Mutating an antibody Fv against a bacterial DUF6165 family protein

The target was a DUF6165 family protein from bacteria, with this sequence: MTDTILVPVSAGELIDKITILNIKQAQIADDAKLANIRYELAELEKVRARLIDSVGDAYAQIPALEQELTDVNLKLWNAEDAIRDLERDGNFGSAFVDVARSIYRLNDGRASAKRKINLALGSSIVEEKGYAQY

The starting Fv, with its heavy chain (HC) and light chain (LC) each numbered sequentially, was: VH: EVHLQQSGPELVKPGASVKMSCKTSGYSFDFLIMHWMKQSHGKSLEWIGGILTYNGYATYNQKFKVRATLTVGRSSSTAYMDLRSLTSEDSAVYYCVRWFSQDPSGRSVWGAGTTVTVSS VL: DIVLTQSPGSLTVSLGQRATISCRASESVIFDGENFLHWYQQKPGQSPKLLIYRASNLYFGIPARFNGSGSGTDFALTINPVEADDVATYFCQQDAGASKTFGGGTKLEIK

All structures and changes in binding described here were predicted by computation, and none was measured.

The first candidate carried HC N55Y/Y57D in CDR-H2, and predicted affinity increased greatly. The starting design had no reliable modelled placement on the target, so there were no old contacts to compare. Now HC Tyr55 lay against target Asp98 and hydrogen-bonded to target Ser102, a pairing that suited a ring tipped with a hydroxyl. HC Asp57 rested on target Ala95, although its charge came close to that of target Asp98. The gain could not be divided between the mutations, and both were carried forward.

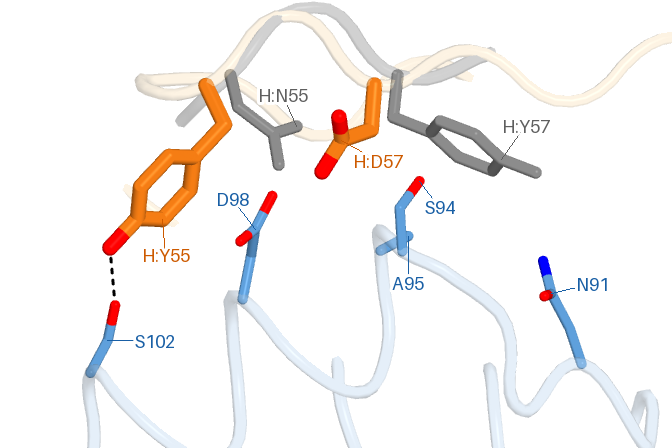
HC N55Y/Y57D, with old side chains in gray, new ones in orange, and target Asn91, Ser94, Ala95, Asp98 and Ser102 in blue. Dashes in these pictures mark polar contacts in a single prediction; the text follows the consensus of the predictions, so the two can differ.

HC D30R with LC F31E gave a far poorer predicted binder than the best design so far. The backbone of HC Asp30 had hydrogen-bonded to target Asn78, and LC Phe31 had leaned on target Glu87 and Arg88. After the mutations, the Fv could no longer be placed with confidence. Arginine near target Lys75 and glutamate near target Glu87 might each have been repelled, but neither was tested alone. Both were dropped.

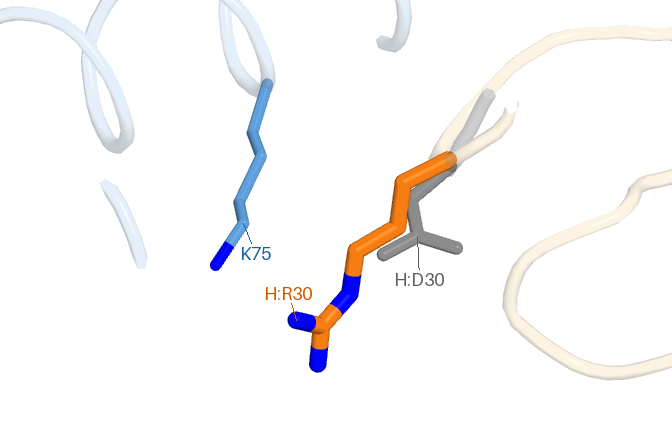
HC D30R beside target Lys75.

With HC L32H and LC A96E, predicted affinity decreased. HC His32 sat against target Asn78 as leucine had, and LC Glu96, like the alanine, only grazed target Arg88, forming no salt bridge. Elsewhere, LC Lys100 paired with target Asp89, while HC Gln102 lost a hydrogen bond to target Asp81 and LC Phe31 left target Glu87. The contacts at the mutated sites did not explain the decline, and the pair was set aside.

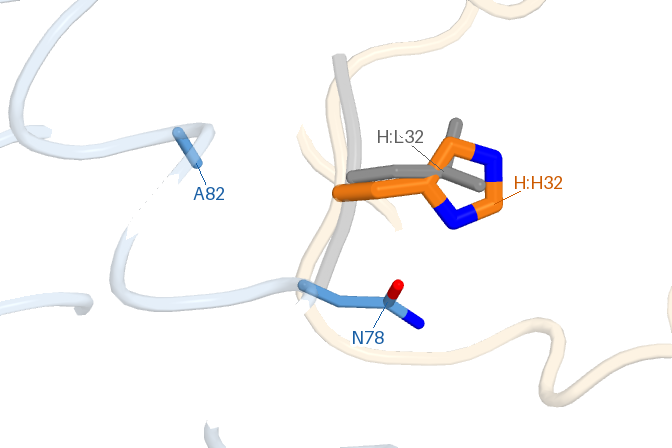
HC L32H with target Asn78 and Ala82.

HC F31E, in CDR-H1, was expected to reduce affinity sharply. The phenylalanine had nestled among target Lys75, Ala79, Ser102 and Leu106. Glutamate kept much of that contact and added a backbone hydrogen bond with target Ala79, a hydrogen bond to target Ser102 and a salt bridge with target Arg105. These polar links apparently could not make up for replacing a hydrophobic ring with a charge, which is costly to strip of water beside alanine and leucine. HC Phe31 stayed.

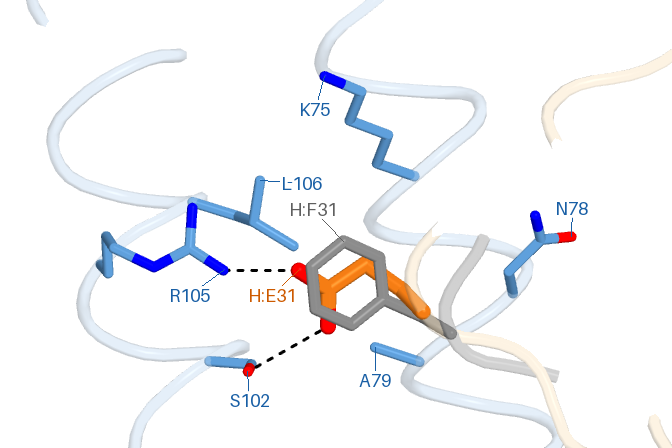
HC F31E among target Lys75, Asn78, Ala79, Ser102, Arg105 and Leu106.

The candidate with HC I33L and LC G97F was less likely to bind, by the model. HC Ile33 had covered target Ala82 and Leu86, whereas leucine met Ala82 and Asp85, giving up a hydrophobic partner. In CDR-L3, LC Gly97 had brushed target Arg88 and Asp89, but phenylalanine found no lasting contact. Either the altered packing or the loss of a flexible glycine could have been responsible, and neither mutation was kept.

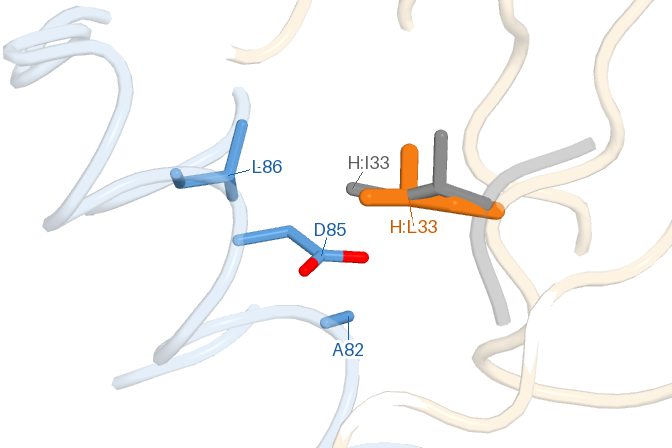
HC I33L against target Ala82, Asp85 and Leu86.

For HC M34I/R98K, the predicted effect was positive. HC position 34 had no persistent target contact with either side chain, and HC Lys98 in CDR-H3 kept the arginine's salt bridge to target Asp81. The differences lay nearby in CDR-H1: HC Tyr27 gained a hydrogen bond to target Gln27, HC Asp30 settled against target Lys75, and HC Phe31 reached target Asn78. Hydrogen bonds from HC Ser28, HC Gln102 and LC Asp95 were lost. A better-seated CDR-H1 was a possible explanation, though neither mutation could be credited alone. Both joined the best design so far.

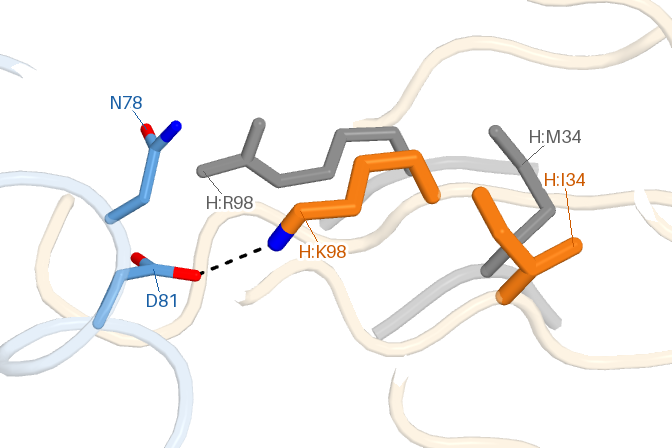
HC M34I/R98K with target Asn78 and Asp81.

HC S101D, in CDR-H3, lowered predicted affinity. The serine had packed against target Arg84 and Asp85 and hydrogen-bonded to Asp85, while its backbone bonded to target Asp81 and Arg88. Aspartate made a salt bridge with target Arg88, but lost the contact with Arg84 and brought a negative charge close to both target aspartates. That repulsion probably outweighed the new ion pair, and serine was retained.

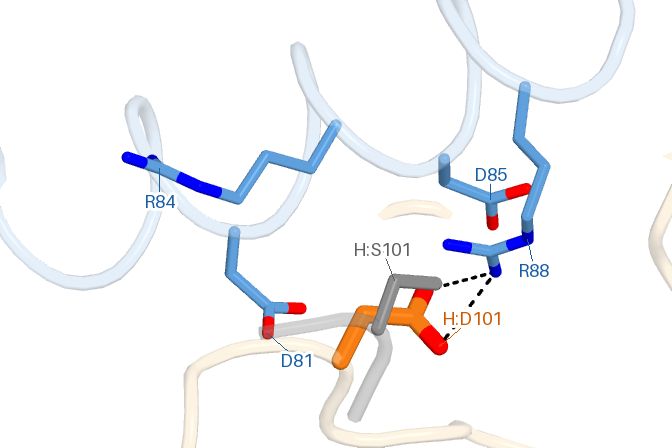
HC S101D among target Asp81, Arg84, Asp85 and Arg88.

HC Y27S left predicted affinity essentially unchanged. The tyrosine had lain against target Gln27 and Asn78 and hydrogen-bonded to both, while the much smaller serine only skimmed them and target Leu74. Its neighbours may have compensated: HC Glu1 made a backbone hydrogen bond with target Ala26, the HC Ser28 backbone bonded to target Asn78, and HC Asp30 formed a salt bridge with target Lys75. The mutation was not adopted.

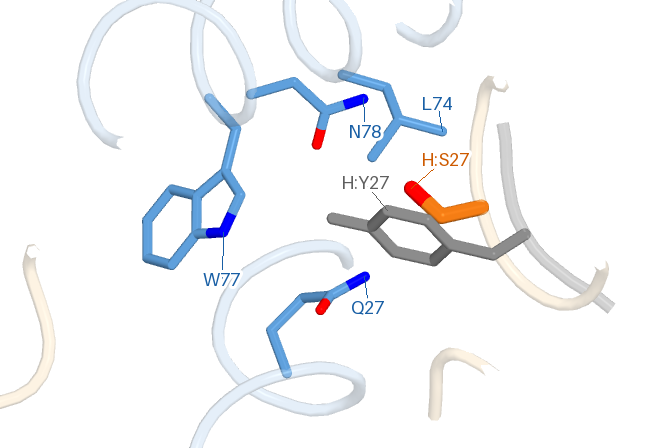
HC Y27S near target Gln27, Leu74, Trp77 and Asn78.

HC H35M/S101H produced a poorer predicted binder. HC His35 had hydrogen-bonded to target Asp85, which the nonpolar methionine scarcely reached. HC His101 hydrogen-bonded to target Asp85 and Arg88, but lacked the serine's packing on target Arg84 and its backbone bond to Arg88. The tip of CDR-H3 picked up contacts with target Ile28, Ala29 and Lys33, while LC Asp95 stopped packing against target Arg88. The lost bond at HC position 35 or the added bulk at 101 might have been the cause, and both mutations were discarded.

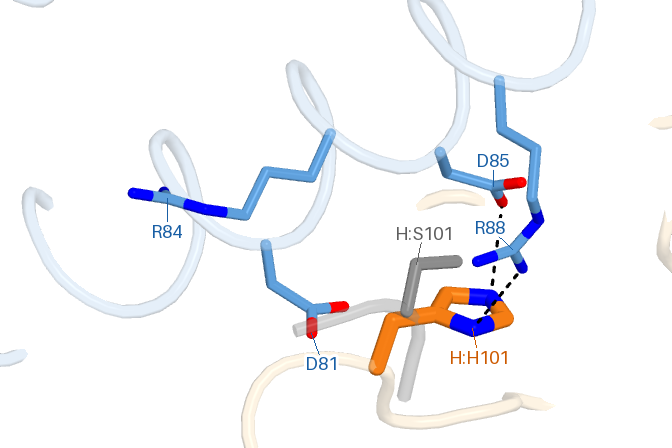
HC S101H among target Asp81, Arg84, Asp85 and Arg88.

HC Y54H, in CDR-H2, was expected to enhance affinity. Neither tyrosine nor histidine held a stable contact with the target, so the contacts did not account for the gain. An indirect effect on the loop carrying HC Tyr55 and Asp57 was conceivable. The histidine was carried forward into the best design so far.

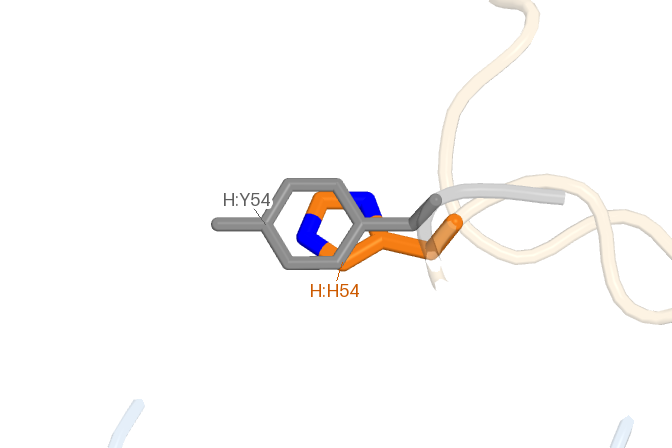
HC Y54H, with no target residue near enough to be drawn.

With HC F31N/I33Y, predicted affinity fell steeply. HC Asn31 still touched target Asn78 and Ala79, but no longer reached target Lys75, Ser102 or Leu106. HC Tyr33 covered target Ala82, Asp85 and Leu86, just as isoleucine did in the best design so far. The hydrogen bond from HC Tyr55 to target Ser102 and the salt bridge from LC Lys100 to target Asp89 also disappeared. Loss of the HC Phe31 ring was a plausible cause, in line with HC F31E, although the tyrosine could have contributed. The pair was not kept.

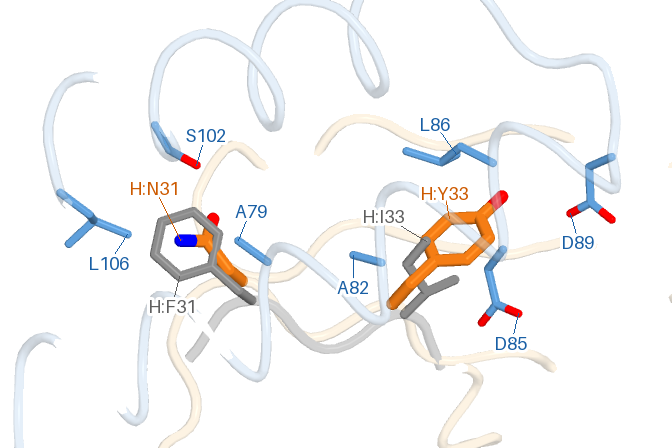
HC F31N/I33Y with target Ala79, Ala82, Asp85, Leu86, Asp89, Ser102 and Leu106.

For LC S99P, in CDR-L3, the predicted effect was neutral. The serine had made only glancing contact with target Asp89, and proline made none that lasted. LC Ala98 came to rest on target Asp89 and HC Ser101 gained a hydrogen bond to target Asp85, while LC Lys100 lost its salt bridge to Asp85. These shifts may have cancelled out, and the serine remained.

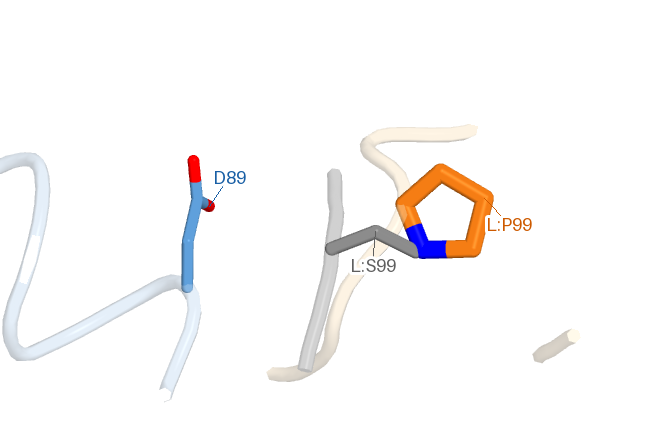
LC S99P near target Asp89.

LC S99T was about as likely to bind as the best design so far, by the model. Threonine kept the hydroxyl and the same faint contact with target Asp89, and elsewhere HC Arg107 gained a hydrogen bond to the backbone of target Gln27. Together with the proline result, this suggested a tolerant position at the rim of the interface. Threonine was not taken forward.

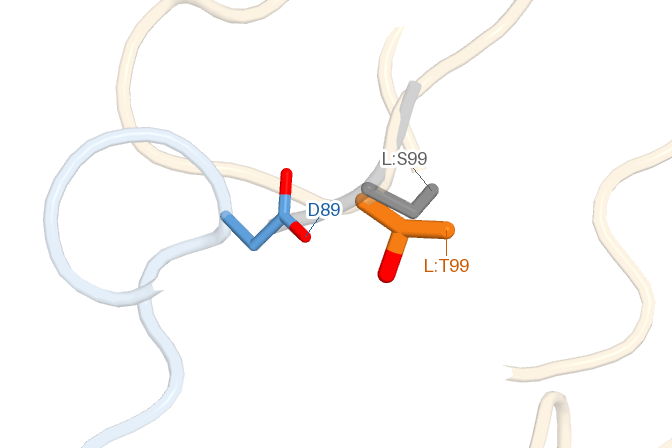
LC S99T near target Asp89.

HC S28Y, in CDR-H1, decreased predicted affinity. The serine had touched target Leu74, and tyrosine extended this to target Lys75, with a backbone hydrogen bond to target Asn78. However, HC Asp30 lost its own packing against target Lys75. The ring may have displaced a useful neighbour, though the contacts gave no firm explanation. Serine was kept.

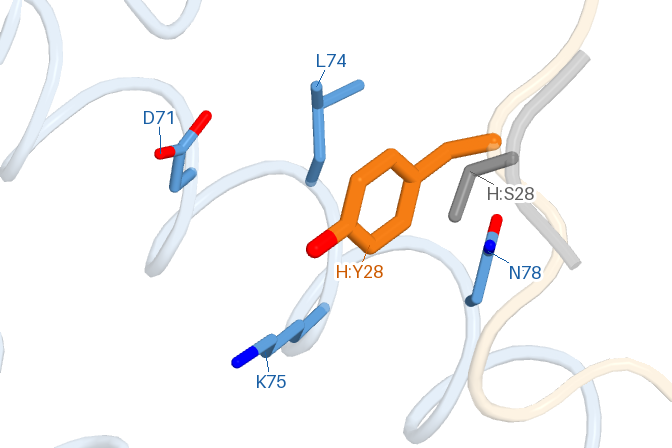
HC S28Y beside target Asp71, Leu74, Lys75 and Asn78.

The predicted effect of HC D57E/S101D was negative. HC Glu57 reproduced the aspartate's contacts, hydrogen-bonding to target Ser94, packing on Ser94 and Ala95, and staying near the like charge of target Asp98. HC Asp101 again gained a salt bridge with target Arg88 while crowding target Asp81 and Asp85, and LC Lys100 lost its pairing with target Asp89. Since HC S101D had been unfavorable alone, it was the likelier cause. Neither mutation was retained.

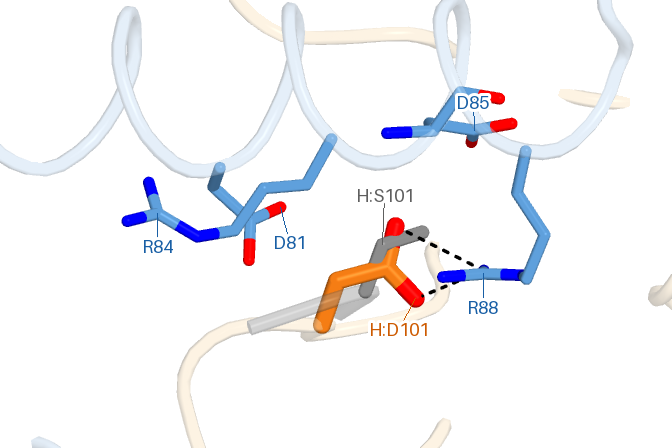
HC S101D with target Asp81, Arg84, Asp85 and Arg88.

HC S28W with LC K100T made a much poorer predicted binder. Tryptophan stayed on target Leu74 and, like tyrosine before it, added a backbone hydrogen bond to target Asn78. LC Lys100 had formed salt bridges with target Asp85 and Asp89, but the short, neutral threonine had no consistent target contact. HC Asp57 also lost its packing on target Ser94. Removing the positive charge from this acidic patch probably hurt, perhaps on top of a penalty for bulk at HC position 28. Both mutations were dropped.

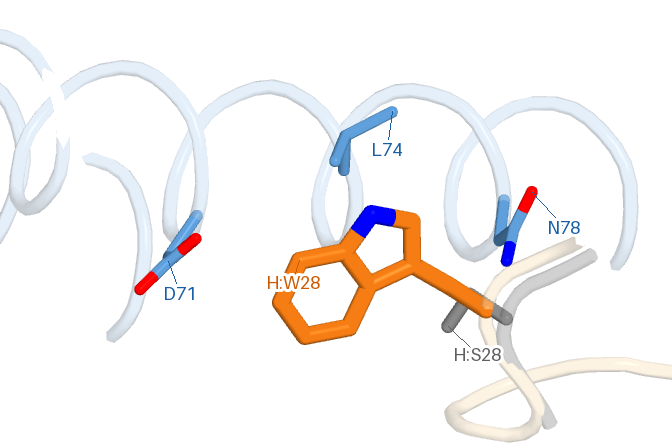
HC S28W beside target Asp71, Leu74 and Asn78.

The best design overall carried HC M34I/Y54H/N55Y/Y57D/R98K and an unchanged LC. It was a far better predicted binder than the start, with a confidently modelled interface. Its sequence was: VH: EVHLQQSGPELVKPGASVKMSCKTSGYSFDFLIIHWMKQSHGKSLEWIGGILTHYGDATYNQKFKVRATLTVGRSSSTAYMDLRSLTSEDSAVYYCVKWFSQDPSGRSVWGAGTTVTVSS VL: DIVLTQSPGSLTVSLGQRATISCRASESVIFDGENFLHWYQQKPGQSPKLLIYRASNLYFGIPARFNGSGSGTDFALTINPVEADDVATYFCQQDAGASKTFGGGTKLEIK

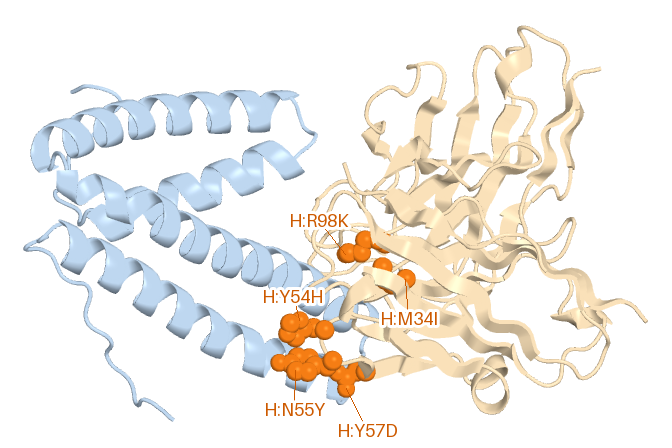
The whole final complex, with the target in pale blue, the Fv in pale orange and the side chains that differ from the start as orange spheres.

On this mostly helical site, the predictions favored a hydrophobic ring at HC position 31, lying across target Lys75, Asn78, Ala79, Ser102 and Leu106, with isoleucine at HC 33 over target Ala82 and Leu86. In CDR-H2 they favored HC Tyr55 and Asp57 as a pair, facing target Ser94, Ala95, Asp98 and Ser102. HC His54 was also preferred, as was HC Ile34 in combination with Lys98, although neither His54 nor Ile34 held a direct contact.

The target's acidic stripe of Asp81, Asp85 and Asp89 was best met, in the models, by positive charges and hydrogen-bond donors: HC Lys98, HC His35 and LC Lys100. A small, neutral serine suited HC position 101, while LC Phe31, Phe36 and Asp95 engaged target Arg88. Several of these positions were changed only alongside others, or not at all, so their individual importance remained uncertain.

The predictions argued against a charged or small polar residue at HC 31, an acid at HC 101 and a large ring at HC 28, even where these added hydrogen bonds or salt bridges. Candidates that reversed the charge at HC 30 or removed it at LC 100 also fared badly, each with a second mutation. HC 27 and LC 99 tolerated the substitutions tried, without predicted gain.